The target was the bacterial ribonuclease P protein component.

Target sequence: MLASLNRLTSSTDFARTTKSGARASTRTLAGYVLPEPSLTETKIGFIVSKSVGGSVSRHRVTRQLRHLSREQFHLLPTKSLVVVRAIQNTQDYSNDTVQLFNKLAEKVKKNTEVK

Starting antibody Fv: VH: EVQLVESGGGLVQPGGSLRLSCAASGFTYSDAIDNWVRQAPGKGLEWVGEIRAKFNNYTTHYAESVKGRFTISRDDSKNSLYLQMNSLKTEDTAVYYCAREGGFDFDSDGADELSSPWGQGTTVTVSS VL: DIVMTQTPLSLSVTPGQPASISCKSSQSLDLFNDGLDINWVLQKPGQSPQRLIYELFHRDSGVPDRFSGSGSGTDFTLKISRVEAEDVGVYYCMQDQDLPTFGQGTKLEIK

Backbone model:
């Protein structure tokens, strides 16, 4: 369950996260993470492409991704803007979500290790 | 770069049939969604229909004004999109564009969306 | 079908001045992406249409940052912070939450 405090609702925050965040992808998902120390908690938003399917499928995918992504927040910096894009349909995003968040954690760690 | 070229337009009588083609050249996107959009003389843009990628079983959707008369298909091996138009009416007179929603560059992190080109159009005139 | 209504239908702007185009949908567009299923398309004189903005606020490649999209629910806006001569043409909003539909277009001209 994704609490309302963790929901990214600002179009400005969506835009800057996708433009400037650390990036990764899997076969079915793309992801972006932008550390934001001014946040009180991590915020996450979802972009469910029409390539996923019609209204019913897009709604199902959004609900599944919200659930799966909440379980992966511990892999990322504790105060981050996060965006997850669904780019292809599948019945079960569990493996891709885990893979995506592990890749994002590696990418954001590299970005913060600049000397 | 991806370029789209429509062909097959022409003059046809009401009740006739016509088949339009859209050939794509450049980098091939297996996950692209292809659209037909038309523009009647002096009018705005009207979406005609779409065909989704192989992953979505090539599902098609149509505007109500053409449903049952038009059929969209695609051939990924020829990188081509088609519009079969049957039972044509004078109100189908328009320039017809194909447009490809960009795919994703899976070789880049974050799967950047690629460009979303439109063709130059082909003219269909339905007149007695 | 979701009807998209644009205002104004025609706009005459002095170069360097801002312009704003409104697009209203007959239904809320907040089912999946909080109104992100809005695109803007430009058709310059004598040219094919070209996508300008997708997903409400994402500029397509090569689109200047003086163009911005915003909105939510049923009310959406395209803004041009400083109009240039090359911006002339007809601007269409388009929703693709369900079966895509275009607004009727806004013709932008230079004064």
């Amino acid at each position: 369950m994704l609490a309302s405090l963790n929901r990214l609702t600002s179009s400005t925050d969506f835009a800057r996260t996708t433009k400037s965040g650390a990036r990764a992808s899997t076969r079915t998902l793309a992801g972006y993470v932008l550390p934001e120390p001014s946040l009180t908690e991590t915020k996450i938003g979802f972009i469910v492409s029409k390539s996923v399917g019609g209204s019913v499928s897009r709604h199902r995918v959004t609900r599944q991704l919200r659930h799966l992504s909440r379980e992966q927040f511990h892999l990322l910096p504790t105060k981050s803007l996060v965006v997850v894009r669904a780019i292809q349909n599948t019945q079960d995003y569990s493996n891709d979500t885990v893979q995506l968040f592990n890749k994002l954690a590696e990418k954001v760690k590299k970005n913060t290790e600049v000397k | 770069e991806v370029q789209l070229v429509e062909s097959g337009g022409g003059l046809v009588q009401p009740g006739g049939s016509l088949r339009l083609s859209c050939a794509a050249s450049g980098f091939t996107y297996s996950d692209a969604i292809d659209n037909w959009v038309r523009q009647a003389p002096g009018k705005g843009l009207e979406w005609v229909g779409e065909i989704r990628a192989k992953f979505n079983n090539y599902t098609t959707h149509y505007a109500e004004s053409v449903k049952g008369r038009f059929t969209i298909s695609r051939d990924d091996s020829k990188n081509s999109l088609y519009l079969q138009m049957n039972s044509l009416k004078t109100e189908d007179t328009a320039v017809y564009y194909c447009a490809r929603e960009g795919g994703f560059d899976f070789d880049s992190d974050g799967a950047d969306e690629l460009s979303s080109p439109w063709g130059q159009g082909t003219t269909v005139t339905v007149s007695s | 079908d979701i009807v998209m209504t644009q205002t104004p239908l025609s706009l005459s702007v002095t170069p360097g001045q801002p312009a704003s185009i409104s697009c209203k949908s007959s239904q809320s567009l907040d089912l999946f992406n909080d109104g992100l299923d809005i695109n803007w398309v430009l058709q310059k004189p004598g040219q094919s249409p070209q996508r300008l903005i997708y997903e409400l606020f994402h500029r397509d490649s090569g689109v200047p940052d003086r163009f911005s999209g915003s909105g939510s629910g049923t009310d959406f806006t395209l803004k041009i912070s400083r109009v240039e001569a090359e911006d002339v043409g007809v601007y269409y909003c388009m929703q693709d939450q369900d079966l895509p539909t275009f607004g009727q277009g806004t013709k932008l001209e230079i004064k």

All structures and effects on binding described here came from computational prediction, and none was measured in a laboratory.

The first design, L:Glu55Asp + L:Phe57Ser, was predicted to diminish binding sharply relative to the starting baseline. (H: and L: mark the antibody's heavy and light chains, each numbered sequentially; target residues have no prefix.) In CDR-L2, L:Glu55 had formed a salt bridge with Arg85, while L:Phe57 had rested against the helical residues Ser11, Phe14 and Ala15. Aspartate keeps the charge of glutamate with less reach, and serine offers little of a ring's nonpolar surface, so either change could have been costly. No reliable pose emerged to distinguish them, and both were dropped.

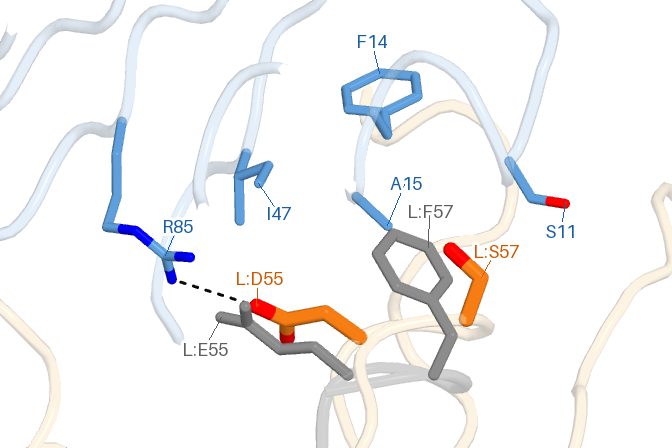
L:Phe57Ser and L:Glu55Asp are shown near Ser11, Phe14, Ala15, Ile47 and Arg85, with old side chains in gray, new ones in orange and target residues in blue. The close-ups each come from a single predicted structure, whose polar contacts are dashed; the text follows the consensus of the predictions, so the two can differ.

H:Phe55Ala + L:Asn33Asp was expected to hurt badly. The H:Phe55 ring in CDR-H2 had lain against the loop residues Gln88 and Asn89, and L:Asn33 in CDR-L1 had hydrogen-bonded to the Val48 backbone. Alanine removes the ring, and aspartate cannot donate a hydrogen bond as an amide side chain does. The antibody could not be placed with confidence, so these remained possible explanations only. The starting design stayed the baseline.

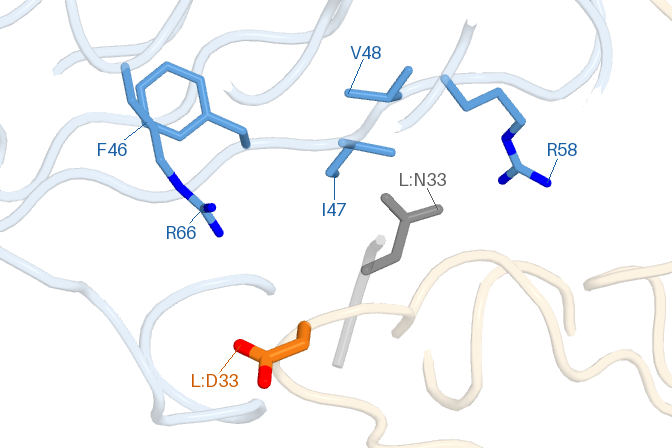
L:Asn33Asp is shown with the variant laid onto the earlier pose, beside Phe46, Ile47, Val48, Arg58 and Arg66.

Next came H:Phe106Pro + L:Asn33Asp, which was predicted to boost binding and became the baseline. L:Asp33 exchanged the backbone hydrogen bond for a salt bridge with Arg58 and close contact with Ile47 and Val48. In CDR-H3, H:Phe106 had leaned on Ile87, whereas the proline hydrogen-bonded through its backbone to Ser25, as H:Ser108 now did too. Proline restricts a backbone and may have favored this loop shape. Neither mutation was tested alone, but L:Asn33Asp was evidently tolerable here, which cast suspicion on H:Phe55Ala in the preceding design.

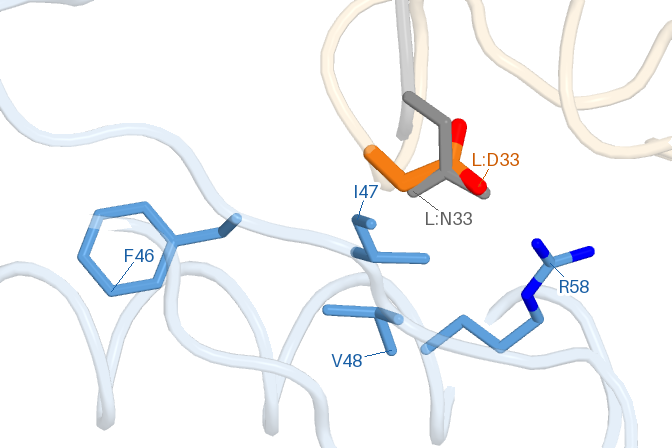
L:Asn33Asp is shown with Phe46, Ile47, Val48 and Arg58 of the target.

Against this new baseline, H:Asp31Ser + L:Asp37Thr + L:Leu56Arg was predicted to diminish binding greatly. H:Asp31 had only grazed Gln88, and L:Leu56 had only grazed Ser11, but L:Asp37 in CDR-L1 had held a salt bridge with Arg58. Every one of these mutations made the antibody more positive, plausibly a poor match for a surface rich in arginine and lysine. There was no dependable pose in which to check that idea, and none was kept.

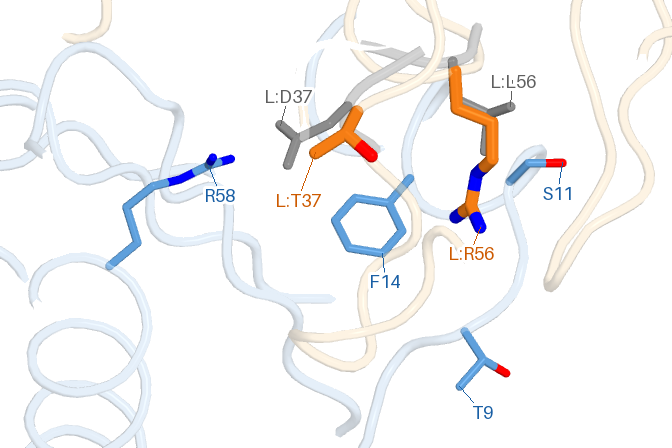
L:Leu56Arg and L:Asp37Thr are shown with Thr9, Ser11, Phe14 and Arg58.

The pair H:Asp112Gly + L:Phe57Gly was expected to hurt severely and was discarded. Glycine removed both the CDR-H3 carboxylate that had paired with Arg23 and the ring that had covered Ser11, Phe14 and Ala15. It may also have loosened both loops. As with serine at L:57, the complex could not be modelled reliably. That suggested the helix needed a large nonpolar partner, although the ring was never removed on its own.

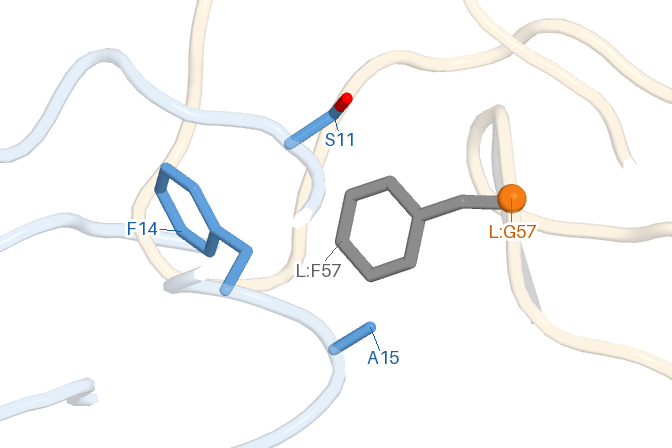
L:Phe57Gly is shown with the variant superimposed on the earlier pose, next to Ser11, Phe14 and Ala15.

H:Arg52Tyr + L:Leu31Tyr + L:Glu55Tyr was predicted to diminish binding steeply, leaving the baseline unchanged. H:Arg52 in CDR-H2 had hydrogen-bonded to the backbone of Lys50 and Gly53, L:Leu31 had brushed His59, and L:Glu55 had touched Ile47 while pairing with Arg85. The bulky, neutral tyrosines may have crowded the interface as well as erasing that salt bridge, but their placement was too uncertain to tell.

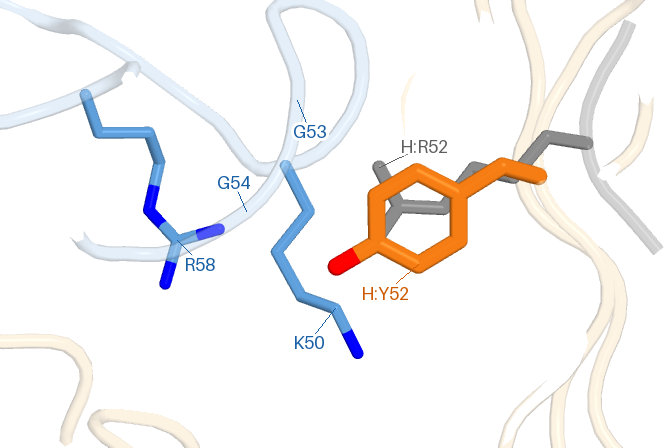
H:Arg52Tyr is shown near Lys50, Gly53, Gly54 and Arg58.

H:Arg52Glu + L:Asp34Gly was expected to help greatly, and both mutations were carried forward. H:Glu52 sat against Gly53 and hydrogen-bonded to the Gly54 backbone and to Ser57. Here a target loop leads into a helix, a setting where backbone amides and a serine hydroxyl can suit a carboxylate. L:Gly34 made no stable contact, giving up the aspartate's salt bridges with Arg7 and Arg66, its contact with Phe14 and its hydrogen bond to the Phe46 backbone.

The whole pose also shifted. H:Phe55 reached Thr90, and H:Asn56 bonded to Asn89 and the Val52 backbone, while H:Phe104 left Arg85 and both H:Pro106 and H:Ser108 let go of Ser25. The new arrangement apparently outweighed the lost salt bridges, though the gain could not be assigned to either mutation alone.

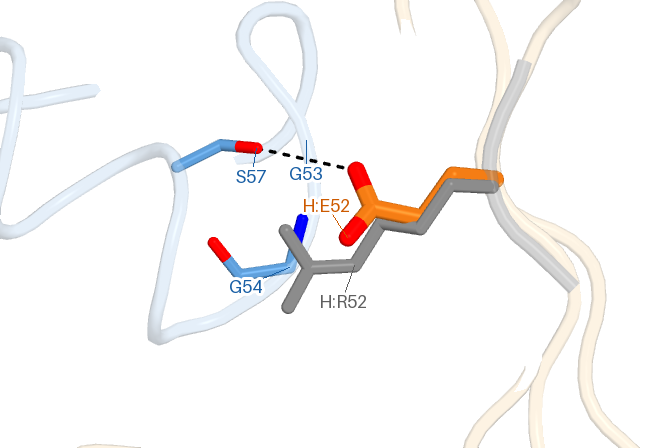
H:Arg52Glu is shown with the old binder laid onto the new pose, beside Gly53, Gly54 and Ser57.

Made from that baseline, H:Glu52Gln + H:Asp105Thr was predicted to diminish binding strongly and was set aside. Glutamine stayed against Gly53 but lost the hydrogen bonds to Gly54 and Ser57, perhaps because a neutral amide is a weaker acceptor than a carboxylate. Neither residue at H:105 engaged the target steadily. The pose moved, and although H:Phe104 regained Arg85, H:Glu101 lost its salt bridge with Lys50 and H:Asp109 its hydrogen bond to Ser25.

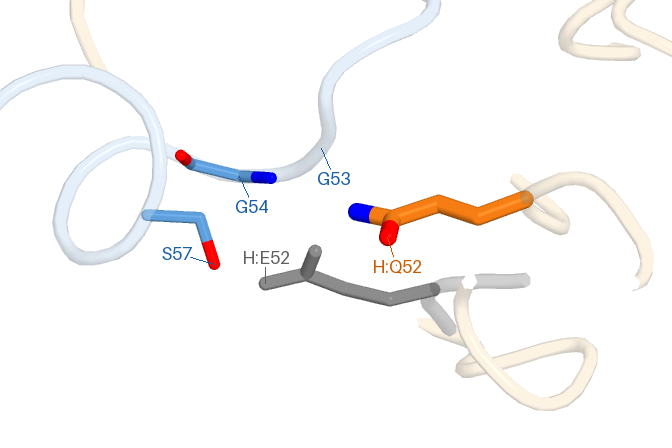
H:Glu52Gln is shown with Gly53, Gly54 and Ser57.

The combination H:Glu52Gln + L:Asp30Arg was expected to hurt, so the baseline stood. Again the glutamine retained only the Gly53 contact. L:Asp30 had no lasting partner on the target, but arginine there brought a positive charge close to Arg58, a likely source of repulsion. In the altered pose, H:Glu50 gained a salt bridge with Lys50, while CDR-H3 lost hydrogen bonds to Ser25, Ser49 and Arg85.

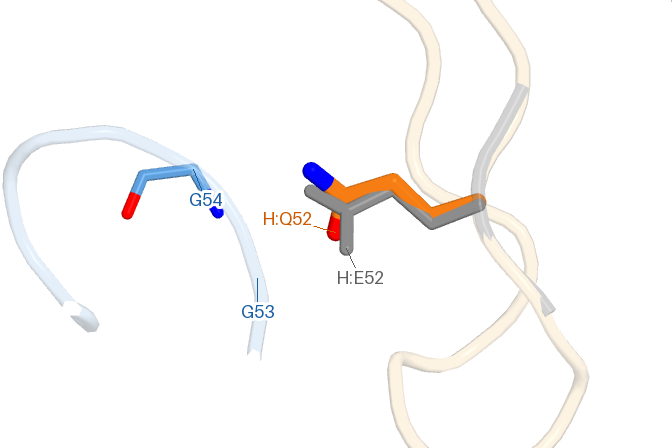
H:Glu52Gln is shown with the old binder superimposed on the new pose, near Gly53 and Gly54.

H:Glu52Gln + H:Phe104Tyr was predicted to diminish binding by a wide margin and was not adopted. In CDR-H3, H:Tyr104 kept the phenylalanine's contact with Ile87, added Ser49 and Arg85, and hydrogen-bonded to the latter. L:Phe32 also gained contact with Thr9, Ser10 and Ser11. However, H:Gln52 again lacked the bonds to Gly54 and Ser57, and H:Glu113 lost its bonds to Ser49 and the Lys50 backbone. The added packing seemingly could not replace these polar interactions.

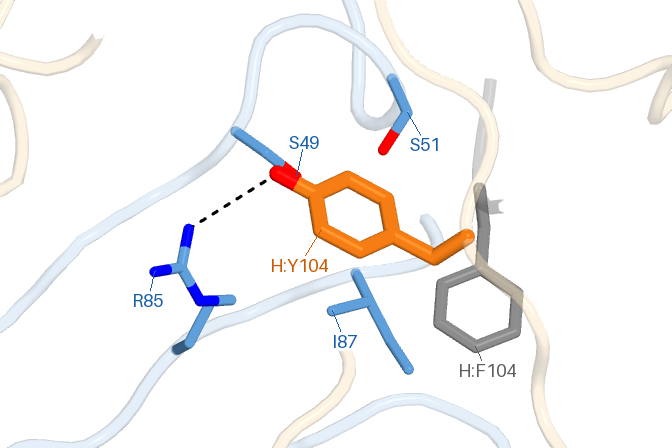
H:Phe104Tyr is shown among Ser49, Ser51, Arg85 and Ile87.

H:Ile33Leu + H:Phe104Tyr + H:Ser116Ala was predicted to boost binding and became the baseline. In CDR-H1, H:Ile33 had touched Gly53, whereas leucine, which branches farther from the backbone, spread across Lys50, Gly53 and Gly54. H:Tyr104 lay against Gln88 as well as Ile87, and L:Leu31 picked up Thr9. Position H:116 had no consistent contact before or after. A closer fit at H:33 and H:104 was a reasonable explanation, with the share of each unknown. The result also suggested that glutamine, more than tyrosine, had burdened the preceding design.

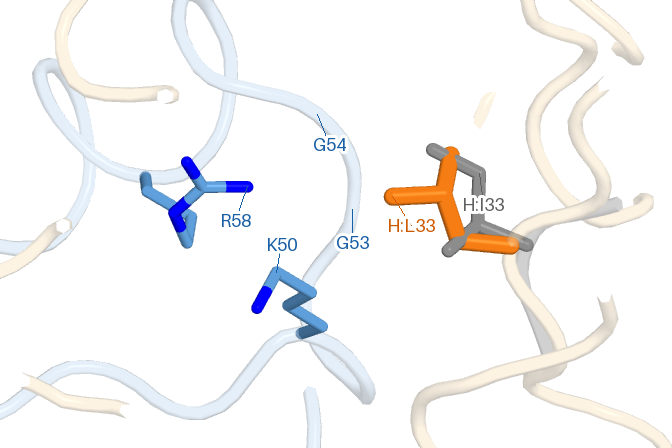
H:Ile33Leu is shown beside Lys50, Gly53, Gly54 and Arg58.

The design carrying H:Phe55Thr + L:Gly34Tyr + L:Asp37Trp was expected to hurt and was dropped. Threonine hydrogen-bonded to Asn89 but gave up the ring's broad contact with Asn89, Thr90 and Gln91. L:Trp37 lay against Arg58 without the aspartate's salt bridge. L:Tyr34 merely skimmed Phe46, much as the glycine had skimmed His59, and L:Leu31 came away from Thr9 and Ser11. The new contacts probably did not repay the lost packing and charge pairing.

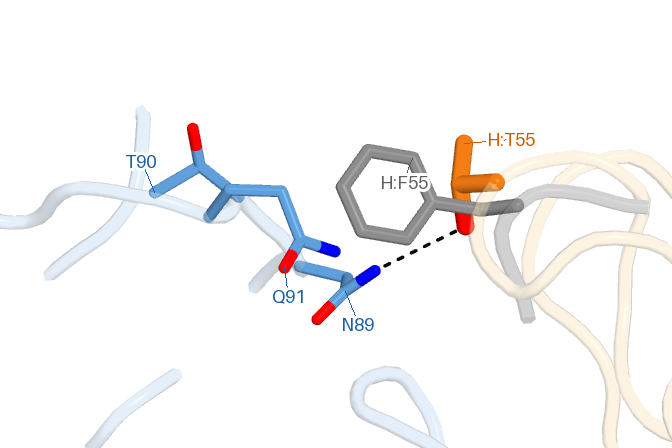
H:Phe55Thr is shown with Asn89, Thr90 and Gln91.

H:Glu52Gln + H:Glu113Pro + H:Leu114Glu was predicted to diminish binding sharply, and the baseline held. This time glutamine kept its contacts with Gly53 and Gly54 but still lost Ser57, as in every design containing it. Proline at H:113 abolished the glutamate's hydrogen bonds to Ser49 and the Lys50 backbone, along with its packing against Lys50. Neither residue at H:114 made a persistent contact. H:Leu33 also slipped off Gly53 and Gly54, so a looser hold on this loop likely outweighed light-chain gains such as a backbone bond between L:Gly34 and Val48.

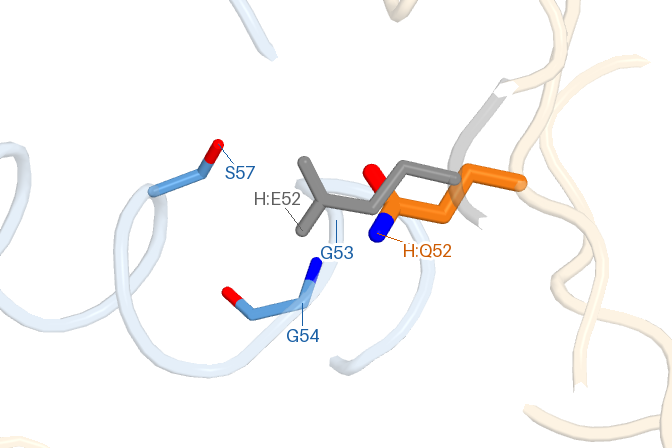
H:Glu52Gln is shown next to the target's Gly53, Gly54 and Ser57.

H:Asn56Thr + H:Gly102Asp + L:Asp96Tyr was expected to hurt and was not retained. Threonine lost the asparagine's hydrogen bonds to Val52 and Asn89, and H:Asp102, like the glycine before it, scarcely reached the target. In CDR-L3, L:Tyr96 touched Lys50 and preserved the backbone hydrogen bond to Arg58, but could not reproduce the aspartate's salt bridges with those residues. H:Asp109 lost its salt bridge with Arg23 as well. Poorer charge pairing was again a plausible contributor.

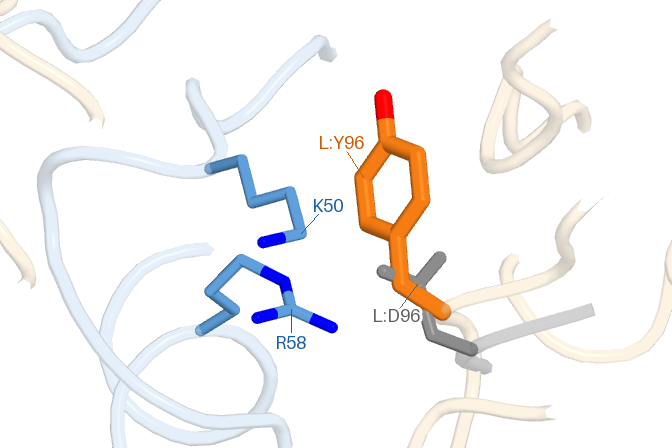
L:Asp96Tyr is shown with Lys50 and Arg58.

The best design overall therefore carried H:Ile33Leu + H:Arg52Glu + H:Phe104Tyr + H:Phe106Pro + H:Ser116Ala + L:Asn33Asp + L:Asp34Gly. Together these were predicted to boost binding greatly over the start, with a confidently modelled interface.

Final sequence: VH: EVQLVESGGGLVQPGGSLRLSCAASGFTYSDALDNWVRQAPGKGLEWVGEIEAKFNNYTTHYAESVKGRFTISRDDSKNSLYLQMNSLKTEDTAVYYCAREGGYDPDSDGADELSAPWGQGTTVTVSS VL: DIVMTQTPLSLSVTPGQPASISCKSSQSLDLFDGGLDINWVLQKPGQSPQRLIYELFHRDSGVPDRFSGSGSGTDFTLKISRVEAEDVGVYYCMQDQDLPTFGQGTKLEIK

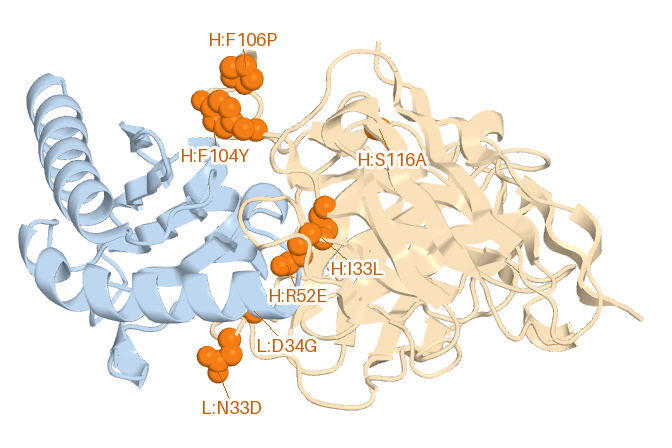
The whole final complex is shown with the target in pale blue, the binder in pale orange and side chains that differ from the start as orange spheres.

Against this target, the predictions favored acidic side chains facing its basic ones: H:Glu101 and L:Asp96 at Lys50, L:Asp37 and L:Asp96 at Arg58, L:Glu55 at Arg85, H:Asp109 at Arg23, and L:Asp33, which ended up at Arg66. They also favored hydrogen-bonding partners for the stretch from Ser49 to Ser57, namely glutamate at H:52 and H:113 and asparagine at H:56. Packing came from leucine at H:33, aromatic rings at H:55 and H:104 along the loop from Ile87 to Gln91, and L:Phe57 against Phe14 and Ala15.

The predictions disfavored designs that put glutamine at H:52, shrank the rings at H:55 or L:57, replaced the acids at L:37, L:55, L:96 or H:113, or added positive charge near Arg58. Because mutations always came in groups, these preferences were inferences, and they depended on pose: the design that surrendered the salt bridges of L:Asp34 was still expected to help greatly.